The target is a flavin reductase family protein from Actinoallomurus.

Target sequence: MEQLRRAMAQHAAAVAVVTGPGPVGLTVTTFTSASLDPPLVSFFVSQTSTTWPRLRDARVFGGNVLAADQADIADRFARRGTDRFGPHTRWWSGPLGVPLIAGTACHVACELDRVMPVGDHWLVVGLVVHAEAGGVPPLLRHSRQYGRFQGIRPPAGEPEPGPAATLLH

Starting minibinder sequence: MTEEQFEAFRARVREVLEENAGKNPDSVELTFLGVKAEVPADATEIDLRIMLHYILLWVAYGSDDLSADN

Co-folded model of the target and the binder:
Amino acid sequence: MEQLRRAMAQHAAAVAVVTGPGPVGLTVTTFTSASLDPPLVSFFVSQTSTTWPRLRDARVFGGNVLAADQADIADRFARRGTDRFGPHTRWWSGPLGVPLIAGTACHVACELDRVMPVGDHWLVVGLVVHAEAGGVPPLLRHSRQYGRFQGIRPPAGEPEPGPAATLLH
Amino acid sequence: MTEEQFEAFRARVREVLEENAGKNPDSVELTFLGVKAEVPADATEIDLRIMLHYILLWVAYGSDDLSADN
Repeated sequence: MEQLRRAMAQHAAAVAVVTGPGPVGLTVTTFTSASLDPPLVSFFVSQTSTTWPRLRDARVFGGNVLAADQADIADRFARRGTDRFGPHTRWWSGPLGVPLIAGTACHVACELDRVMPVGDHWLVVGLVVHAEAGGVPPLLRHSRQYGRFQGIRPPAGEPEPGPAATLLH
Repeated sequence: MTEEQFEAFRARVREVLEENAGKNPDSVELTFLGVKAEVPADATEIDLRIMLHYILLWVAYGSDDLSADN
């Protein structure tokens, strides 16, 4: 148990905002692709969340993986009492009527598929009906700090500058 | 998660489902790695893999409060 906690504390996570009609939304660090076929995403939400009942009742949600320059949005959707959908958050109503945040690294629109209790959280699974990549790097969280991705190798299948083989050896 | 961890979790789910078979439950409660979870009786293999992944995350990040927006 203790060794697993220590090891997983080094796991970096993307930062996402889960959104629903209302509009409502909350920041999570547990948003991920759970399956490609069927196309599923999942996330954790605390059972004490005041946002979750509204997402649950709407039966649809958006997943918005924030961009590296969107830490202010991450904080706004994590803190109580903030104006989450006010003038400082650019958003629009997307497929299924879910709010989608502008300028994100990617977003999905989902139908709620399954909700399962795990510990003091709800494990929420959604069926993806729309997905779009934003073409910008994601906001990361590691060791309770925000960060940005910096690549150390070219992506597979892209030409490398100069002697590409040196980076692969 | 390793395949060994998954098989252990799946075996535990099967065991609890069998213990409750006479009641024909919609779901069963179990504890795995110290985490209480409620598993639907009709959970698929995909459901169980997702659930185990999140059990492991809960163990690792139980004090993470990034979703402090209760």

All the structures and binding outcomes that follow are computed predictions, and none is a measurement.

## Round 1: I50F and S67M

Do I50F and S67M together compromise recognition of the target? Yes, predicted recognition is severely compromised. I50, in the binder's second helix, nestles against target A34, L123 and V125, while the binder's loop residue S67 only grazes target T27. The variant cannot be placed reliably on the target. Phenylalanine may crowd the site that isoleucine fills, though either mutation could be responsible. The starting design remains the current lead.

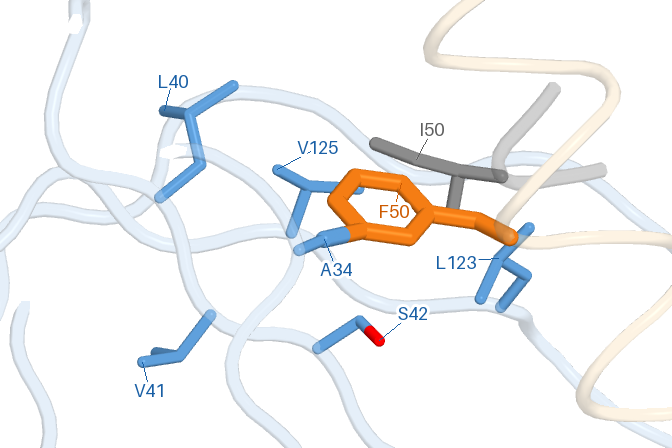
I50F near target A34, L123 and V125, with the old side chain gray, the new one orange and target residues blue. The close-ups each come from a single predicted structure, whose polar contacts are dashed; the text goes by what most predictions agree on, which may be fewer bonds.

## Round 2: W58F

How does W58F change binding? It leaves predicted binding about as is. W58, in the same helix, rests on target F44, G119 and D120 and hydrogen bonds to D120. Phenylalanine keeps only the packing with G119 and D120, so a smaller aromatic ring seems adequate here. The current lead keeps W58.

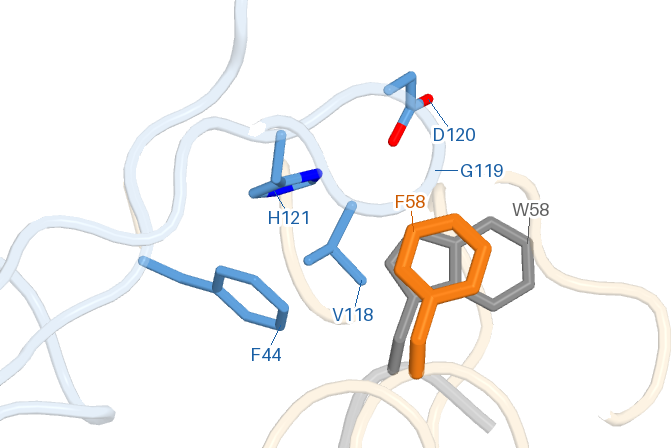
W58F beside target F44, G119 and D120.

## Round 3: M51N and Y61F

Is the variant with M51N and Y61F better, worse or the same as the current lead? Much worse, by prediction. The binder's helical M51 lies against target M116 and V118, and its Y61 packs and hydrogen bonds with target M8 and H11. No dependable pose emerges. Asparagine is short and polar for a greasy surface, and phenylalanine lacks tyrosine's hydroxyl, so either change might hurt.

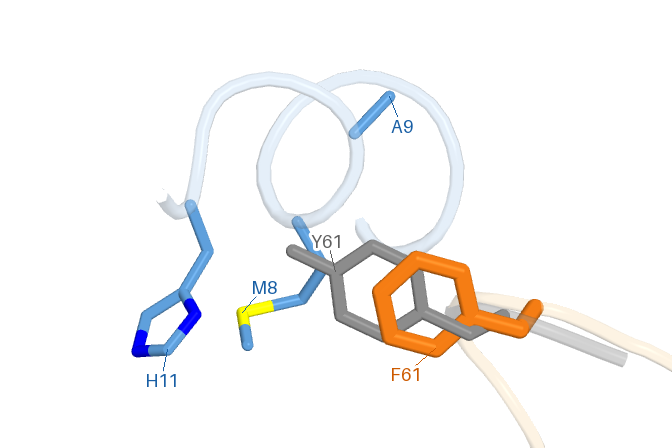
Y61F near target M8 and H11, with the variant laid onto the earlier pose.

## Round 4: H53R

What happens to binding with H53R? It is predicted to go up. H53, in the binder's second helix, has no lasting contact with the target, and arginine merely brushes target T32. Binder Y61 even loses its hydrogen bond to target H11, so the contacts do not explain the gain. H53R is carried into the current lead.

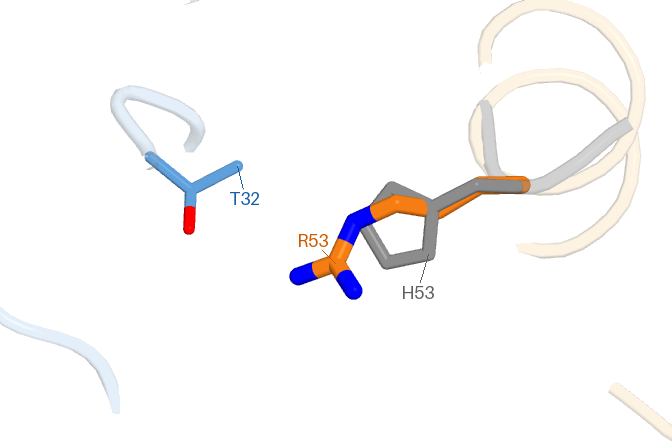
H53R beside target T32.

## Round 5: Y61W and A68I

Where does the variant with Y61W and A68I stand against the current lead? Ahead, in predicted binding. Tryptophan keeps tyrosine's packing and backbone hydrogen bond with target M8 and adds packing against target H11. In the binder's tail, A68 makes no consistent contact, whereas isoleucine reaches target T29, A78 and R141. Both larger side chains plausibly bury more surface, but their contributions cannot be separated. Both are carried forward.

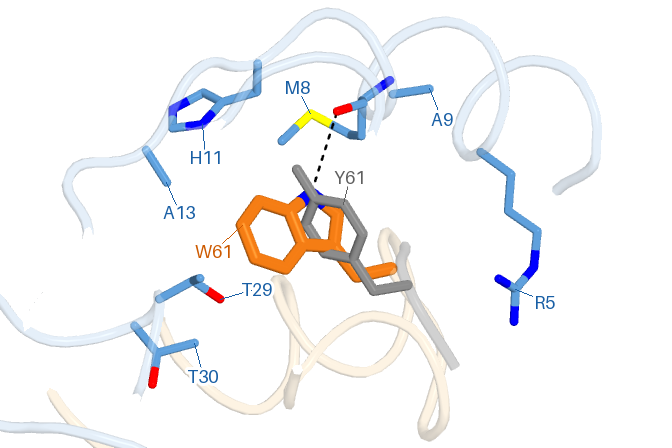
Y61W near target M8 and H11.

## Round 6: T44Y and W58H

Do T44Y and W58H compromise recognition? Yes, heavily, according to the prediction. The binder's loop residue T44 has no regular target partner, while W58 leans on target F44 and G119 and hydrogen bonds to D120. The variant finds no convincing pose. Since phenylalanine is tolerated at 58, histidine may be too small or polar, or the bulky tyrosine may disturb the loop.

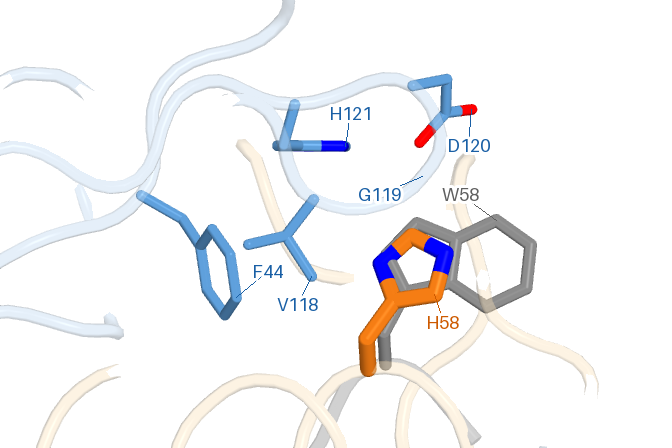
W58H beside target F44, G119 and D120.

## Round 7: Y54F

What does Y54F do to binding? It sharply erodes predicted binding. Y54, midway along the binder's second helix, hydrogen bonds to the backbone of target T30, S42 and F43 and to the S42 side chain. Phenylalanine still packs against target S42, F43, F44 and L123, and adds T30, but those bonds vanish. Only a hydroxyl is removed, which suggests that it anchors this ring among the target's polar groups.

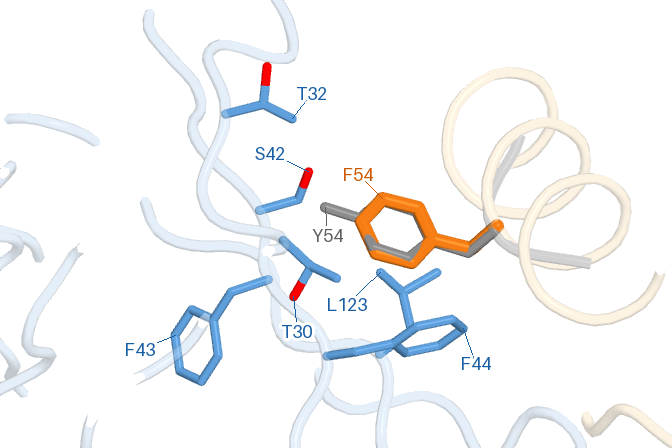
Y54F among target T30, S42, F43, F44 and L123.

## Round 8: Y54F and W61Y

Is the variant with Y54F and W61Y better, worse or the same? Far worse in predicted binding. Binder position 54 again loses its hydrogen bonds. Tyrosine at 61 holds on to target M8 and trades packing against H11 for hydrogen bonds, while binder L57 slips off target T30 and F44. Y54F alone could account for the drop, so this says little about W61Y.

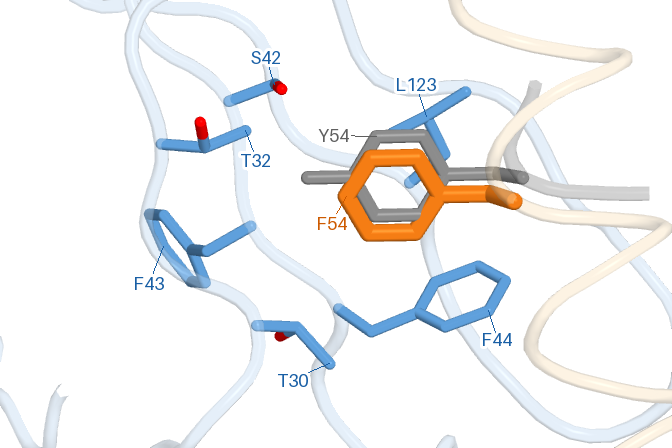
Y54F in the double variant, near target T30, S42 and F43.

## Round 9: A43G and I55T

What happens to binding with A43G and I55T? It likely falls steeply, and the modelled pose becomes uncertain. The binder's loop residue A43 only skims target R114, as its helical I55 does target V118. Such light contacts explain little. Glycine loosens a backbone and threonine is a poor helix former, so the binder's own fold may suffer.

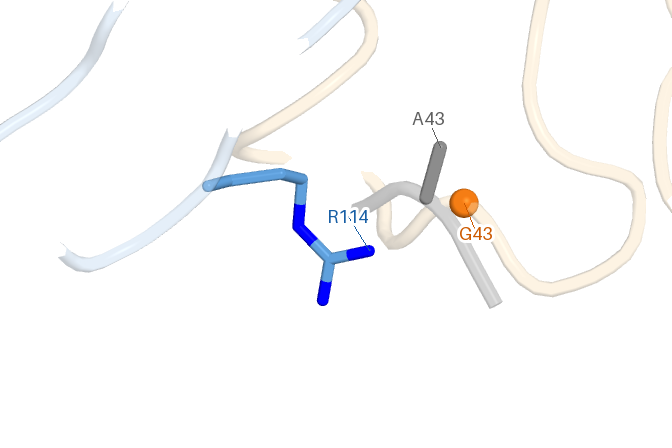
A43G near target R114.

## Round 10: L57Q and D65Q

Where do L57Q and D65Q leave the design? Far behind the current lead in predicted binding. The binder's helical L57 packs against target T30 and F44, but glutamine scarcely reaches T30. In the binder's tail, D65 forms a salt bridge with target R144, whereas neutral glutamine only grazes R144 and T29. Losing the hydrophobic contact, the charge pair or both could explain the result.

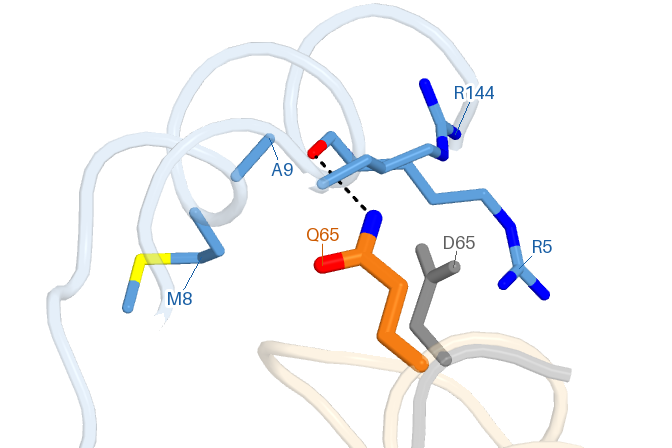
D65Q near target R144.

## Round 11: I50Y

Does I50Y compromise recognition? Yes, predicted recognition suffers greatly. The binder gives up isoleucine's fit against target A34, L123 and V125, and no trustworthy pose remains. As the sole mutation, it suggests that this hydrophobic site cannot take a large aromatic side chain, in keeping with round 1.

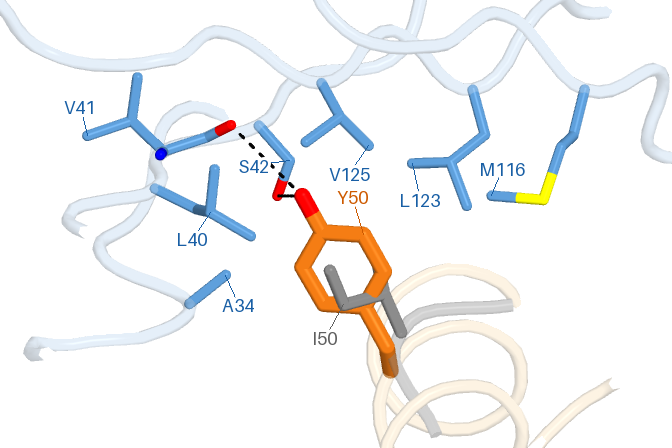
I50Y near target A34, L123 and V125.

## Round 12: I50F and Y54R

How do I50F and Y54R change binding? They badly erode predicted binding and leave the pose unresolved. Phenylalanine again replaces the isoleucine facing target A34, L123 and V125. Arginine can donate hydrogen bonds, but it is charged and flexible, probably a poor substitute for tyrosine between target S42, F44 and L123. Neither mutation can be singled out.

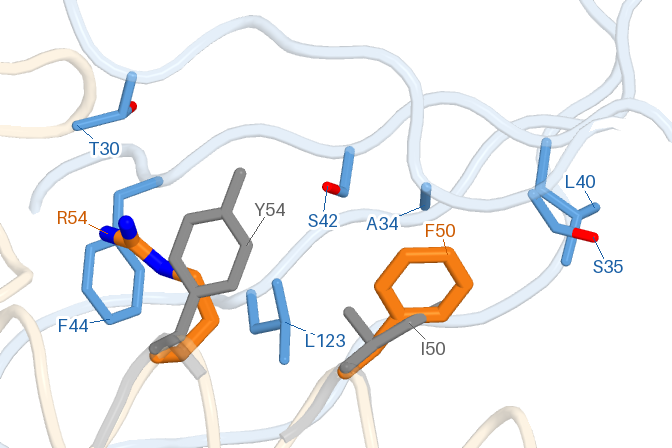
Y54R and I50F near target A34, S42, F44 and L123, with the variant laid onto the earlier pose.

## Round 13: D42Q and A60V

Is the variant with D42Q and A60V better, worse or the same? It is predicted to be much worse, with no reliable placement. The binder's loop residue D42 holds target R114 through a salt bridge and a backbone hydrogen bond, and its helical A60 sits against target L4 and M8. Glutamine removes the charge, while branched valine may crowd the target's helix.

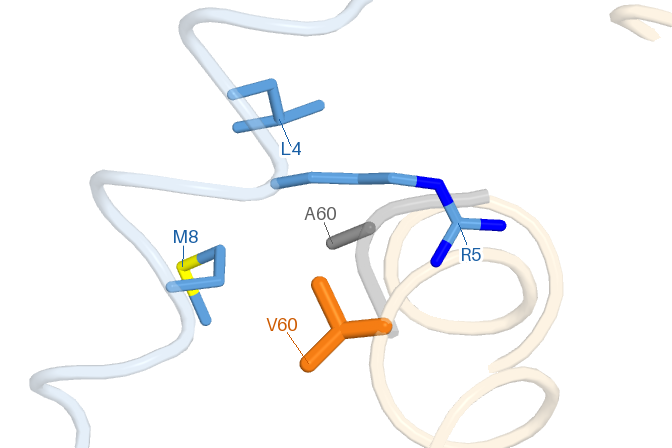
A60V near target L4 and M8, with the variant laid onto the earlier pose.

## Round 14: S63A and L66M

What happens to binding with S63A and L66M? The prediction drops markedly. In the binder's tail, alanine cannot make the hydrogen bond from S63 to target D120. Methionine keeps L66's contacts with target F44 and H121 and adds T30. However, binder L57 loses target F44, and binder D65 loses its salt bridge to target R144, hinting that the pair unsettles neighboring contacts.

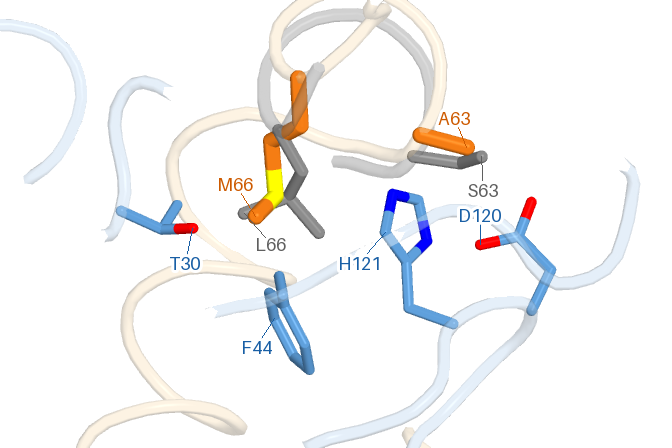
L66M and S63A near target T30, F44, D120 and H121.

## Round 15: L66E

Where does L66E stand against the current lead? Far behind, as modelled. Leucine lies against target F44 and H121, but glutamate finds no stable partner. Binder W61 also loses its packing on target M8, and binder S63 its bond to target D120. A charge probably suits this aromatic patch poorly, and leucine may help hold the tail in place.

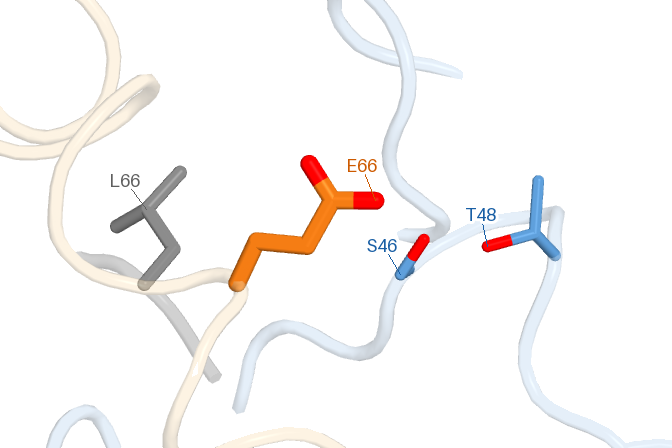
L66E near target S46 and T48, with the old binder laid onto the new pose.

## Round 16: V35L and Y54F

Do V35L and Y54F compromise recognition? Yes, the predicted loss is large. V35, in the binder's second strand, packs against target V118, and Y54F again removes the hydroxyl bonded to target T30, S42 and F43. Y54F alone retains a pose, whereas this pair has no clear one, so leucine may add a disturbance of its own.

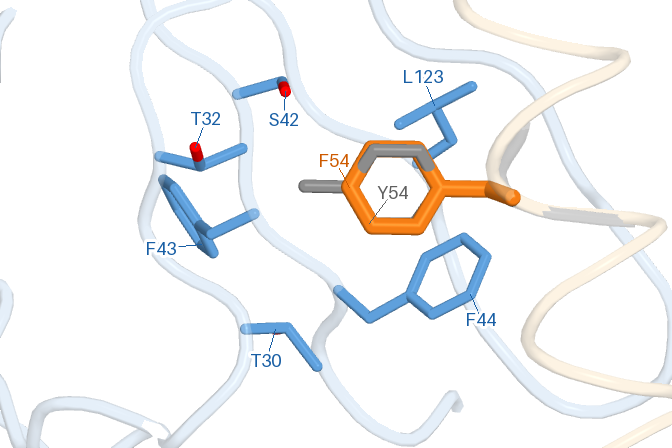
Y54F, from the variant that includes V35L, near target T30, S42 and F43.

## Round 17: P40R

What does P40R do to binding? It strongly erodes predicted binding. P40, in the binder's second strand, sits against target R114 and M116, and the variant has no credible pose. Arginine may be repelled by R114, and it also gives up proline's compact shape and backbone rigidity.

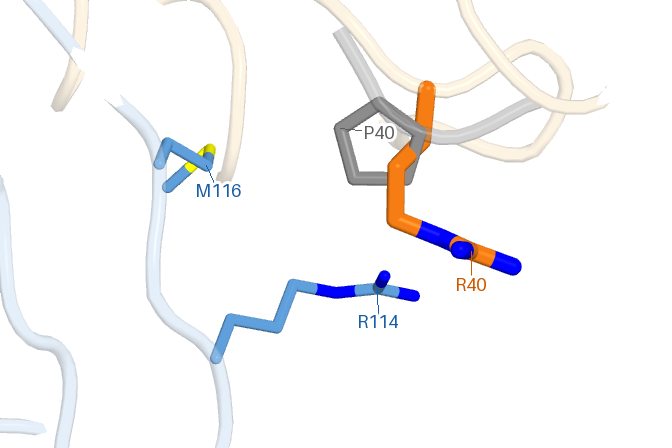
P40R beside target R114 and M116.

## Round 18: W58Y

Is W58Y better, worse or the same as the current lead? Better, by prediction. Like tryptophan, tyrosine packs against target F44 and G119 and hydrogen bonds to D120. It also packs against D120 and bonds to its backbone. Since phenylalanine only matches tryptophan in round 2, a well-placed hydroxyl is the likely advantage. W58Y joins the current lead.

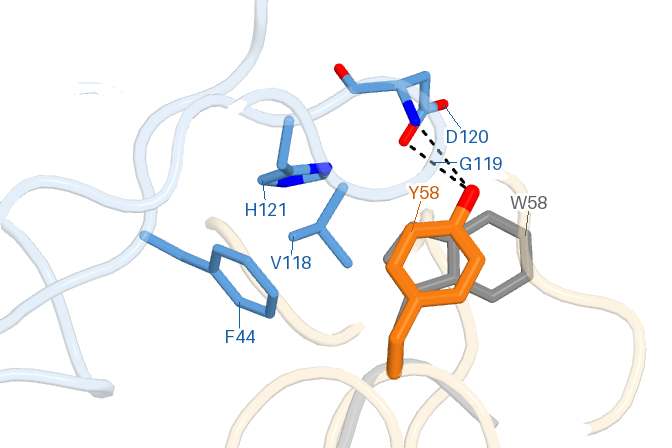
W58Y beside target F44, G119 and D120.

## Round 19: A43E and M51Q

What happens to binding with A43E and M51Q? It likely goes far down, with no settled pose. Binder A43 lightly touches target R114, and binder M51 covers target M116 and V118. Glutamate might pair with R114, but no benefit shows. As in round 3, a polar replacement for M51 may spoil hydrophobic packing, though neither round isolates it.

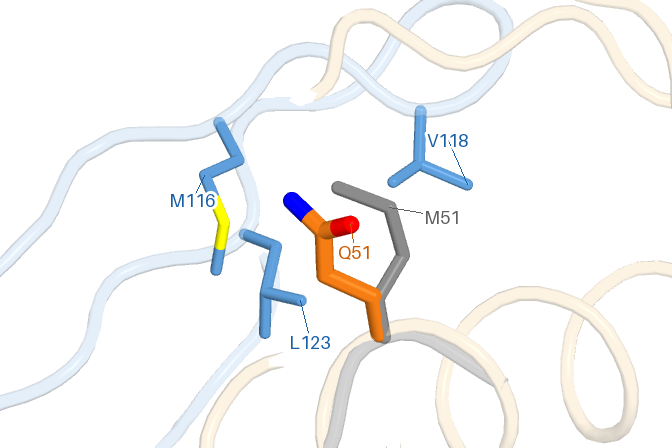
M51Q near target M116, V118 and L123, with the variant laid onto the earlier pose.

## What the target wants

The best design overall carries H53R, W58Y, Y61W and A68I. It is predicted to bind far better than the start, with a confidently modelled interface.

Final sequence: MTEEQFEAFRARVREVLEENAGKNPDSVELTFLGVKAEVPADATEIDLRIMLRYILLYVAWGSDDLSIDN

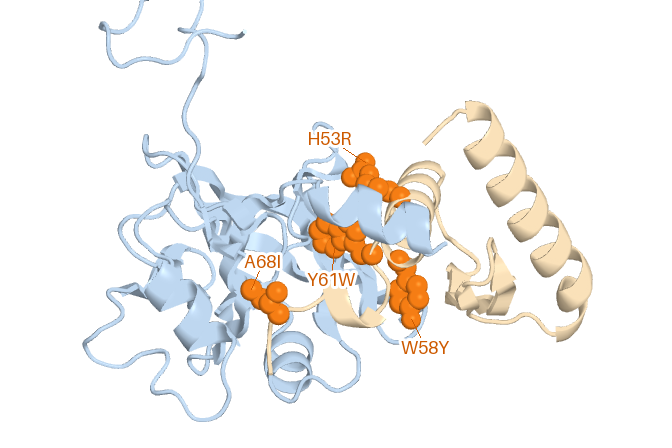
The final complex, with the target pale blue, the binder pale orange and side chains that differ from the start as orange spheres.

The predictions favor a binder whose second helix carries a compact hydrophobic side chain at 50, against target A34, L123 and V125, and tyrosines at 54 and 58. The first bonds to target T30, S42 and F43, and the second to target D120. Arginine is favored at binder position 53, for reasons the contacts leave unclear. Evidence from paired mutations also supports hydrophobic M51 and L57, a small A60, and W61 against target M8 together with I68 against target T27, T29, A78 and R141.

Around that helix, the modelled binder pairs its K36 and E38 backbone with target G119 and P117, and sets P40 against target R114 and M116. Its acidic D42 and D47 meet target R114, and its D65 meets target R144. In the binder's tail, S63 bonds to target D120 and L66 covers target F44 and H121.

The predictions argue most directly against a bulky aromatic at binder position 50, losing the hydroxyl at 54, arginine at 40 and glutamate at 66. Less certainly, they discourage polar replacements at 51 and 57 and neutralizing the acids at 42 and 65.